The target was a purple acid phosphatase N-terminal domain-containing protein from Paenibacillus, possibly just one domain of it: MAKDDYGNYVKSEVYKFTTLSLSEPLIITGVQAYSTGTTFTKFEWSTNHNATSALYFGVDPLNLDQTAITVEDGGTLHLAYADQLTPGTTYYYQVVAKDDYGNYVKSEVYKFTTLTENK

The starting binder was a nanobody, numbered sequentially rather than by an antibody scheme: EVQLVESGGGLVQPGGSLRLSCAASGRGFRYNSAGWYRQAPGKGRELVAGIDNLGLKTGYADSVKGRFTISRDNAKNTLYLQMNSLRPEDTAVYYCAFGIQRLSGGPGSSAKYWGQGTLVTVSS

Backbone model:
Amino acid sequence: MAKDDYGNYVKSEVYKFTTLSLSEPLIITGVQAYSTGTTFTKFEWSTNHNATSALYFGVDPLNLDQTAITVEDGGTLHLAYADQLTPGTTYYYQVVAKDDYGNYVKSEVYKFTTLTENK
Amino acid sequence: EVQLVESGGGLVQPGGSLRLSCAASGRGFRYNSAGWYRQAPGKGRELVAGIDNLGLKTGYADSVKGRFTISRDNAKNTLYLQMNSLRPEDTAVYYCAFGIQRLSGGPGSSAKYWGQGTLVTVSS
């Protein structure tokens, strides 16, 4: 049964849109590279709630021109890897994340160094 | 696992336009960078255009800059390539790819998932 147009209509619209967008800030934690070899590395990071993210990396900290390959994302645990890396090389990387509430954040820039090849 | 199906290829005259589509099924489309590669007869596969999963970065091969536009619709799990001002040298099999590290440049770029390809022929 419809209530008068003023009360019911306004109440429904307000509940759906306004309160969710301001509920919690998005926070990235635990960013690290691990299992780093001569030509590849794994990455992990966490977010305090569900987010979609990307990890950018490169040899120039001012131009992170590559993106890690995602293994797990969309939740609070995030996993990725990179391959075809140059041995004995320092790479810089940064995580970017966004959530369904419109929050968008970047991590600090971190670095890792691939192992050298023994011949 | 992800399956990729390209469509929109065909025969077109020089100067014409085509729009390629790539429908993705399975988990993971929204979480990876994607791109279009092409392979002309007798040549290696090359990255034509790439776009990241967040929609923040795009890249193009120099040979297609200003003529081709990559886009994605994560709600529809679809990747697009708008190809304008087509030339005979654009003739190739075009492949949709997901899980790429570079959005432009670099030899031998690899991808985690590949489509089966769609043929584009640009000829009078």

The site lay across several target strands and adjoining loops. The binder's CDR1 loop sat against target Thr70 and Asp73. CDR2 covered target Thr52 to Ala54, Tyr56, Val96, Lys98 and Tyr104, while CDR3 ran along target Asp65 to Ile69 and reached Asp83. All structures here were computed, so every effect on binding is a prediction rather than a measurement.

Each trial mutated the working design, meaning the best one so far, which changed only when a trial improved on it.

## Trial 1: N32H + N53R

Binder Asn32 and Asn53 hydrogen-bonded to the target backbone at Thr70 and Ser53, respectively. Replacing both was predicted to impair binding. His32 made no steady contact, whereas Arg53 kept its hydrogen bond and added a salt bridge to target Asp73. That new charge pair apparently could not offset the cost of fitting larger side chains.

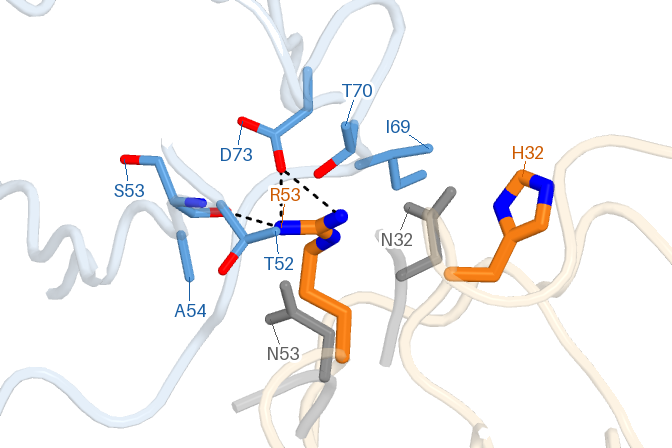
N53R and N32H near target Ser53, Thr70 and Asp73, with old side chains gray, new ones orange and target residues blue. Here and below, any dashes link polar atoms that lie close in one sampled model; the description keeps to bonds found in a majority of the models.

## Trial 2: N32W + K57W + R102Y

Aromatics replaced binder Asn32, beside target Thr70; Lys57, which packed against target Tyr56 and bonded to the Leu64 backbone; and Arg102, salt-bridged to target Asp65. The predicted effect was strongly negative. No reliable pose emerged, so crowding by the rings is only a guess.

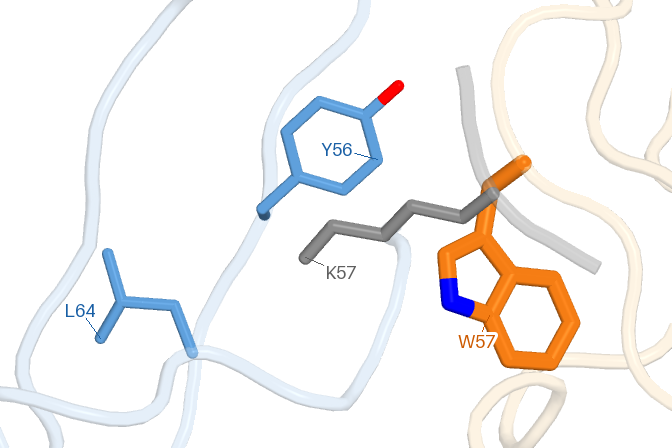
K57W beside target Tyr56 and Leu64.

## Trial 3: Y31N + G99M + G108H

Binder Tyr31 rested on target Thr70, Asp73 and Gly74, while the two glycines grazed target Ile69 and Gln84. Predicted binding was essentially unchanged. Asn31 held on only to target Thr70, Met99 packed against target Ile69, and His108 found no steady partner. Packing gained in CDR3 may have balanced packing lost in CDR1.

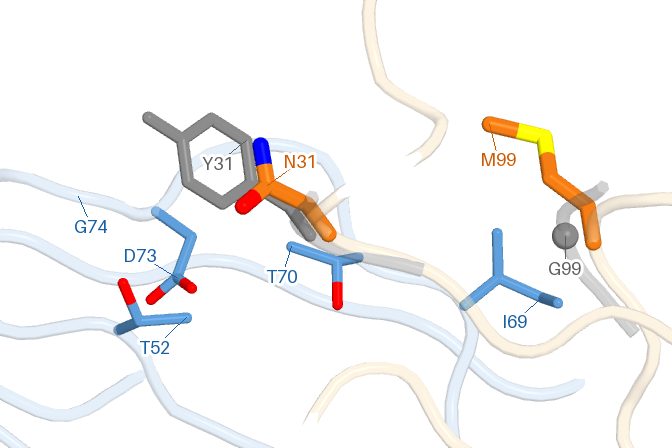
Y31N and G99M near target Ile69, Thr70 and Asp73.

## Trial 4: N32T + L56N

Binder Asn32 bonded to the backbone of target Thr70, and binder Leu56 leaned on target Tyr104. The predicted effect of these mutations was neutral. Thr32 only brushed the target, while Asn56 hydrogen-bonded to target Tyr104. The Asn32 bond therefore looked dispensable, at least in this combination.

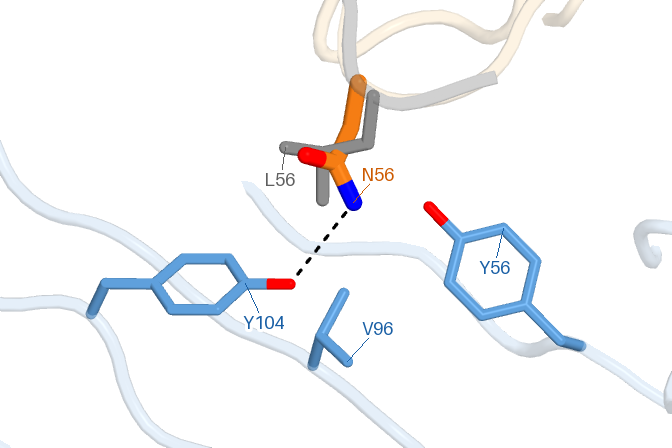
L56N near target Tyr56, Val96 and Tyr104.

## Trial 5: G28T + Y31F + P107R

Binder Gly28 and Pro107 had no steady contacts; Tyr31 packed around target Thr70 and Asp73 and made a backbone hydrogen bond to Thr70. The trio was predicted to improve binding and became the working design. Phe31 kept packing on both residues without the hydrogen bond, Thr28 grazed target Thr70 and Val71, and Arg107 remained free. Binder Leu54 gained a backbone hydrogen bond to target Lys98. CDR1 may have settled better, but no single mutation could be credited.

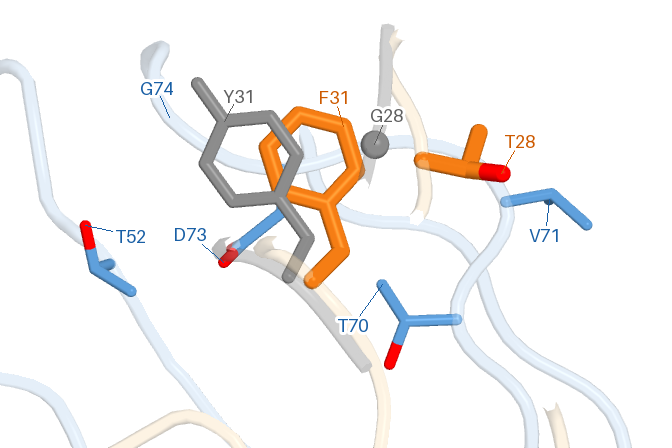
Y31F and G28T near target Thr70, Val71 and Asp73.

## Trial 6: N32F + G99Y

Rings replaced binder Asn32, which now touched target Ile69 as well as Thr70, and Gly99, which skimmed Ile69. This pair was predicted to impair binding severely. Tyr99 packed on target Ile69, but Phe32 hardly reached Thr70, and the working design's salt bridge from binder Arg27 to target Glu72 disappeared. Two rings beside one strand may have displaced the loops.

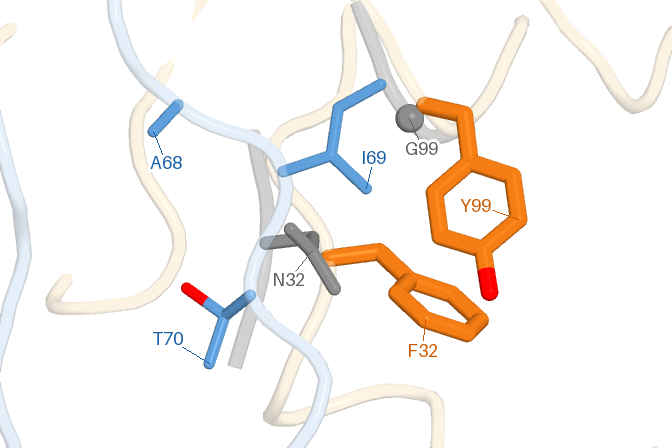
N32F and G99Y beside target Ala68, Ile69 and Thr70.

## Trial 7: F31Y + N53H + G99I

Binder Phe31 lay on target Thr70 and Asp73, Asn53 bonded to the target Ser53 backbone, and Gly99 sat near target Ile69. A large negative effect was predicted. Yet Tyr31 regained its backbone hydrogen bond, His53 kept its bond and met target Ala54, and Ile99 packed on target Ile69. The cost may have fallen elsewhere: binder Arg27 lost target Glu72, and binder Leu54 lost target Val96.

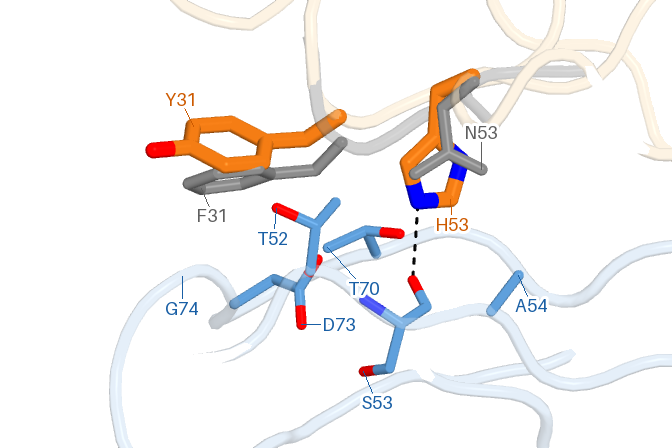
F31Y and N53H near target Ser53, Ala54, Thr70 and Asp73.

## Trial 8: N32L + S33T + R102W

Binder Asn32 contacted target Ile69 and Thr70, Ser33 grazed target Thr67, and Arg102 paired with target Asp65. Together the replacements had a negative predicted effect. Thr33 packed on target Thr67 and Trp102 on target Asp65 and Gln66, but Leu32 made only glancing contact. Nonpolar bulk perhaps suited this polar stretch poorly.

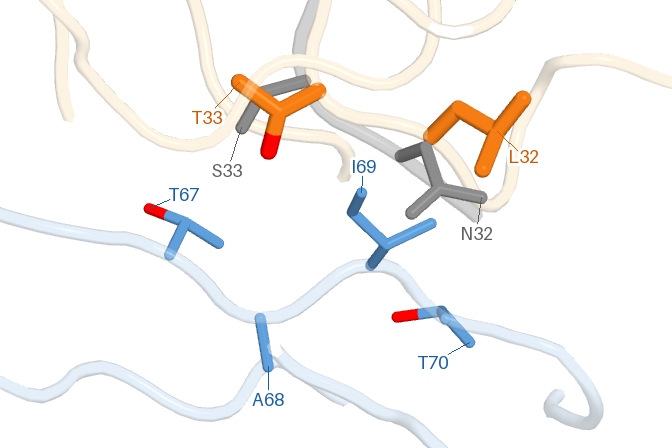
N32L and S33T along target Thr67 to Thr70.

## Trial 9: R27A + F31M + D52S

Binder Arg27 paired with target Glu72, Phe31 covered target Thr70 and Asp73, and Asp52 hydrogen-bonded to target Tyr56. The mutations were predicted to impair binding substantially. Ala27 lost the salt bridge, Met31 lay along target Thr70 to Glu72, and Ser52 kept the Tyr56 bond. Binder Leu54 also let go of target Lys98, so weakening in both CDR1 and CDR2 may have contributed.

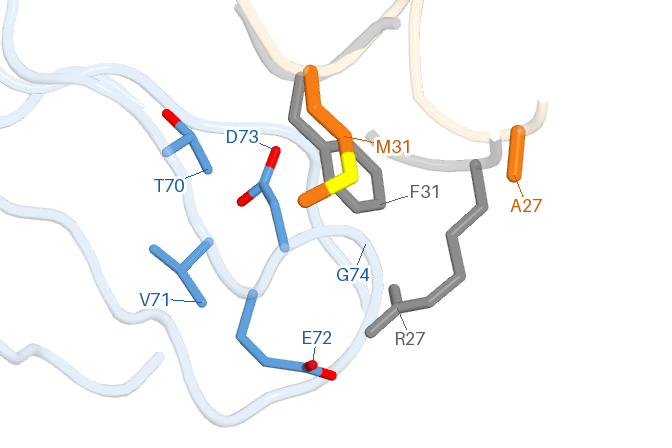
F31M and R27A along target Thr70 to Gly74.

## Trial 10: F31Y + L54Q + L56I

Binder Leu54 nestled among target Thr52, Ser53, Ala54, Val96 and Lys98; Phe31 rested on target Thr70 and Asp73, and Leu56 on target Tyr104. The predicted effect was sharply negative. Tyr31 added hydrogen bonds and Ile56 kept its packing, but Gln54 only skimmed the patch leucine had filled. A polar amide was probably a poor match for the carbon surfaces there.

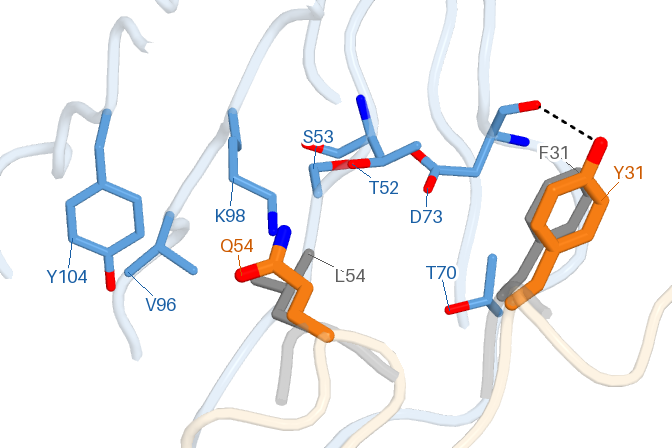
L54Q and F31Y near target Thr52, Thr70, Asp73, Val96 and Lys98.

## Trial 11: F31Y + N32Q + L56I

Binder Phe31 and Leu56 changed as before, this time alongside Asn32, the partner of target Ile69 and Thr70. Little change in binding was predicted. Tyr31 bonded to the target Asp73 backbone, Gln32 packed on target Ile69, and Ile56 stayed on target Tyr104. Since the shared mutations were tolerated here, L54Q became the likeliest cause of the previous loss.

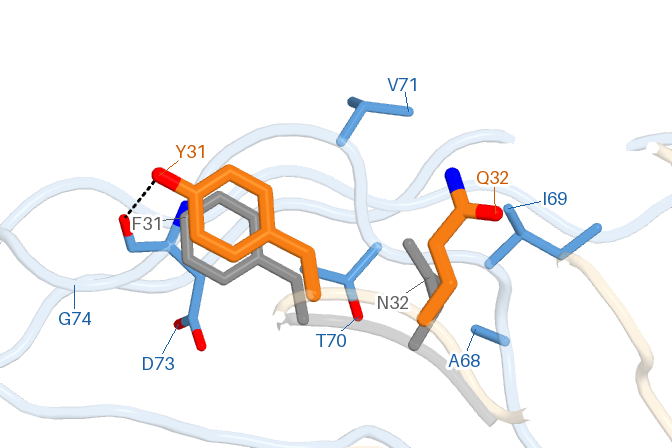
F31Y and N32Q near target Ile69, Thr70 and Asp73.

## Trial 12: F31L + L54R

Binder Phe31 gave up its ring over target Thr70 and Asp73, and arginine replaced Leu54 in the patch around target Ala54 and Val96. The pair was predicted to impair binding greatly. Leu31 retained only target Thr70. Arg54 hydrogen-bonded to target Tyr56 but abandoned the patch, and binder Leu56 lost target Tyr104. Again, position 54 seemed to need compact nonpolar packing.

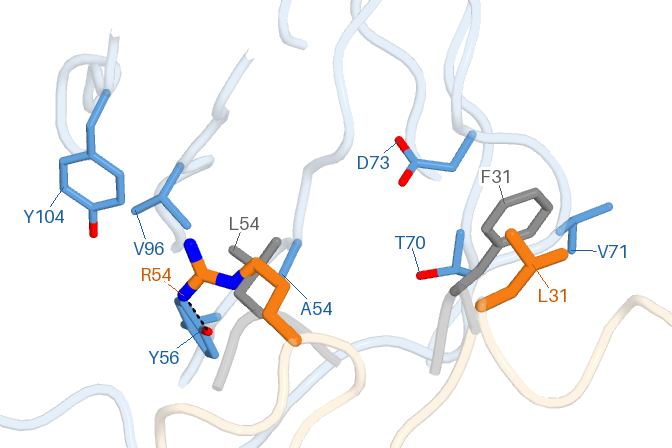
L54R and F31L near target Ala54, Tyr56, Thr70 and Val96.

## Trial 13: F31Y + Q101G + K112A

Besides the Phe31 change near target Thr70, this trial removed two CDR3 side chains. Binder Gln101 bonded to target Gln66 and the Asp83 backbone and packed on Ile69; binder Lys112 touched target Tyr81 and salt-bridged Asp83. The predicted effect was heavily negative. Gly101 kept just its backbone bond to target Thr67, Ala112 had no steady contact, and Tyr31 loosened. CDR3 had probably lost much of its grip, though the two truncations could not be separated.

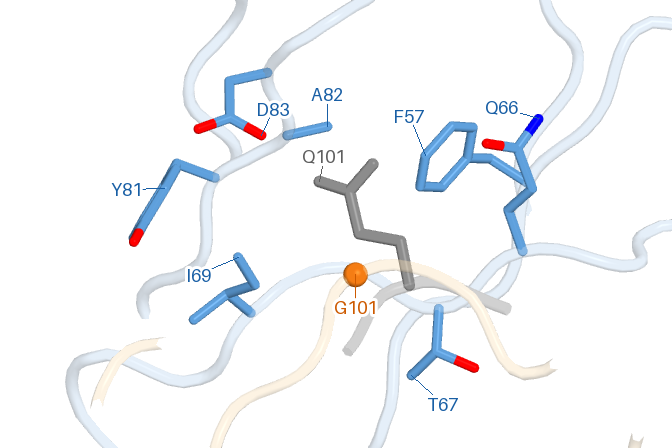
Q101G near target Gln66, Thr67, Ile69 and Asp83.

## Trial 14: K57R + R102T

Binder Lys57 contacted target Tyr56 and the Leu64 backbone, while Arg102 formed a salt bridge with target Asp65 and packed on Gln66. The predicted effect was positive, and both mutations joined the working design. Arg57 preserved lysine's contacts, whereas Thr102 merely grazed target Asp65. Arginine's flat guanidinium group may suit the tyrosine ring, and the lost salt bridge may have been worth little.

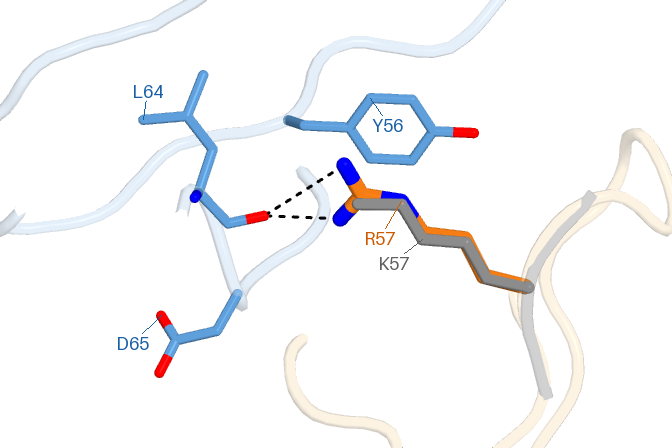
K57R near target Tyr56, Leu64 and Asp65.

## Trial 15: F31N + N53Y + G99F

Binder Phe31 now spanned target Thr70 to Asp73, Asn53 still bonded to the target Ser53 backbone, and Gly99 bordered target Ile69. These mutations were predicted to impair binding badly. Asn31 touched only target Thr70, and Tyr53 traded its hydrogen bond for packing on target Thr52. Phe99 met target Ile69 while binder Lys112 lost it. Asn31 had been tolerated in trial 3, which cast suspicion on the two new rings.

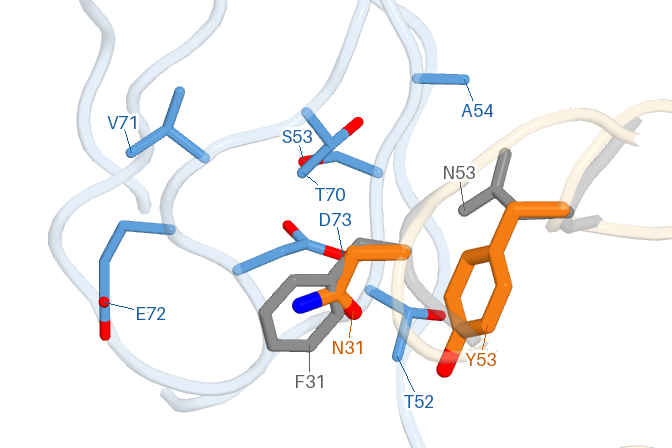
F31N and N53Y near target Thr52, Ser53 and Thr70 to Asp73.

## Trial 16: G55E + S104T + S109D

None of binder Gly55, Ser104 and Ser109 touched the target steadily. Their replacement was predicted to improve binding, and all three were carried forward. The new residues made no steady contacts either, although binder Thr102 now packed on target Gln66. An indirect effect on loop shape was possible, but the contacts did not explain the gain.

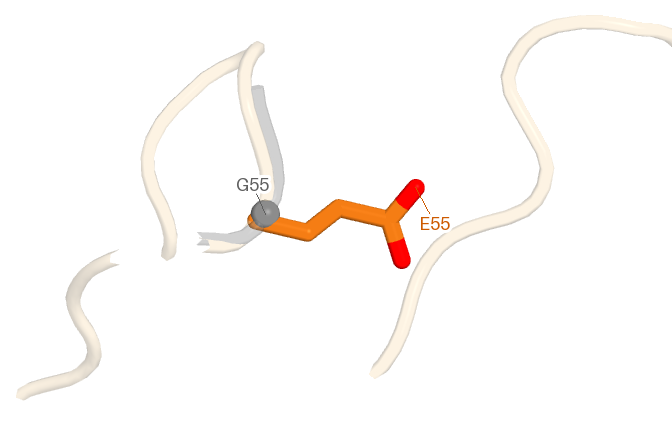
G55E, with no target residue close enough to be drawn.

## Trial 17: F31Y + N53P + T102R

Binder Phe31 lay along target Thr70 to Asp73, Asn53 held the target Ser53 backbone, and Thr102 touched target Gln66. Here the predicted effect was negative. Arg102 restored the salt bridge to target Asp65, but Tyr31 covered less of its strand, and Pro53 touched target Ala54 without a hydrogen bond. Binder Lys112 also lost its packing and its salt bridge to target Asp83. These losses plausibly outweighed the gain.

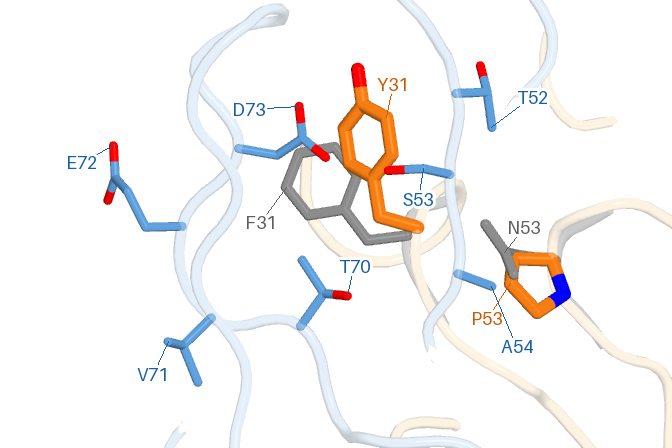
F31Y and N53P near target Ser53, Ala54 and Thr70 to Asp73.

## Trial 18: R27Y + N32L + K112R

Binder Arg27 paired with target Glu72, Asn32 bonded to the target Thr70 backbone, and Lys112 contacted target Ile69, Tyr81 and Asp83. The combination was predicted to impair binding. Arg112 kept those partners and hydrogen-bonded to Tyr81, so CDR1 seemed the likelier problem. There Tyr27 lost the salt bridge, Leu32 made only light contact, and Phe31 slipped off target Val71 and Glu72.

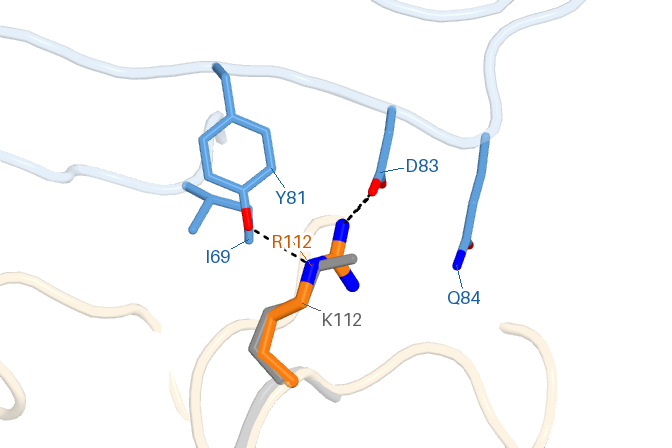
K112R near target Ile69, Tyr81 and Asp83.

## The final design

The best design came from trial 16 and carried G28T + Y31F + G55E + K57R + R102T + S104T + P107R + S109D. It was predicted to bind far better than the starting nanobody, with a confidently modeled interface.

Its sequence was: EVQLVESGGGLVQPGGSLRLSCAASGRTFRFNSAGWYRQAPGKGRELVAGIDNLELRTGYADSVKGRFTISRDNAKNTLYLQMNSLRPEDTAVYYCAFGIQTLTGGRGDSAKYWGQGTLVTVSS

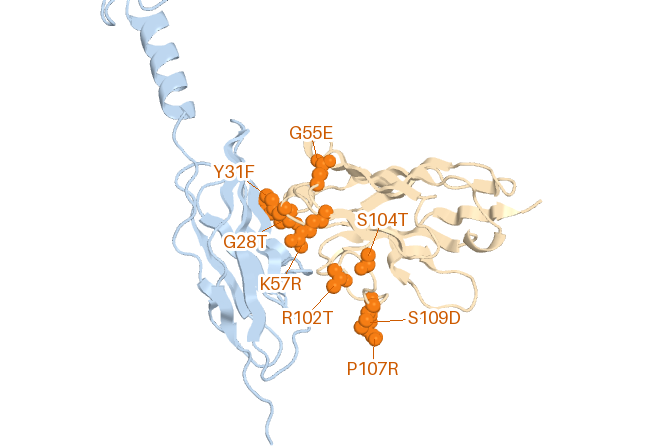
The whole final complex, with the target pale blue, the binder pale orange and side chains that differ from the start as orange spheres.

## What the target wants

Because mutations always came in groups, these preferences are inferences. In CDR2, the predictions favored a compact hydrophobic leucine at binder position 54, packed against target Ala54, Val96 and Lys98. They also favored keeping Asn53 on the target Ser53 backbone, with Asp52 and a long basic residue at 57 engaging target Tyr56. Position 56 tolerated isoleucine or asparagine.

In CDR1, they favored Arg27 opposite target Glu72 and phenylalanine at 31 along target Thr70 to Asp73, although other residues at 31 were sometimes tolerated. Position 32 suited a modest polar side chain: asparagine, threonine or glutamine. In CDR3, they favored Gln101 and a basic residue at 112, both reaching target Ile69 and Asp83, while a small threonine sufficed at 102.

The predictions argued against long polar residues at 54, rings or leucine at 32, replacing Asn53, aromatic or branched bulk at 99, and stripping 101 and 112 together. They favored preserving this arrangement over adding hydrogen bonds or salt bridges at its expense.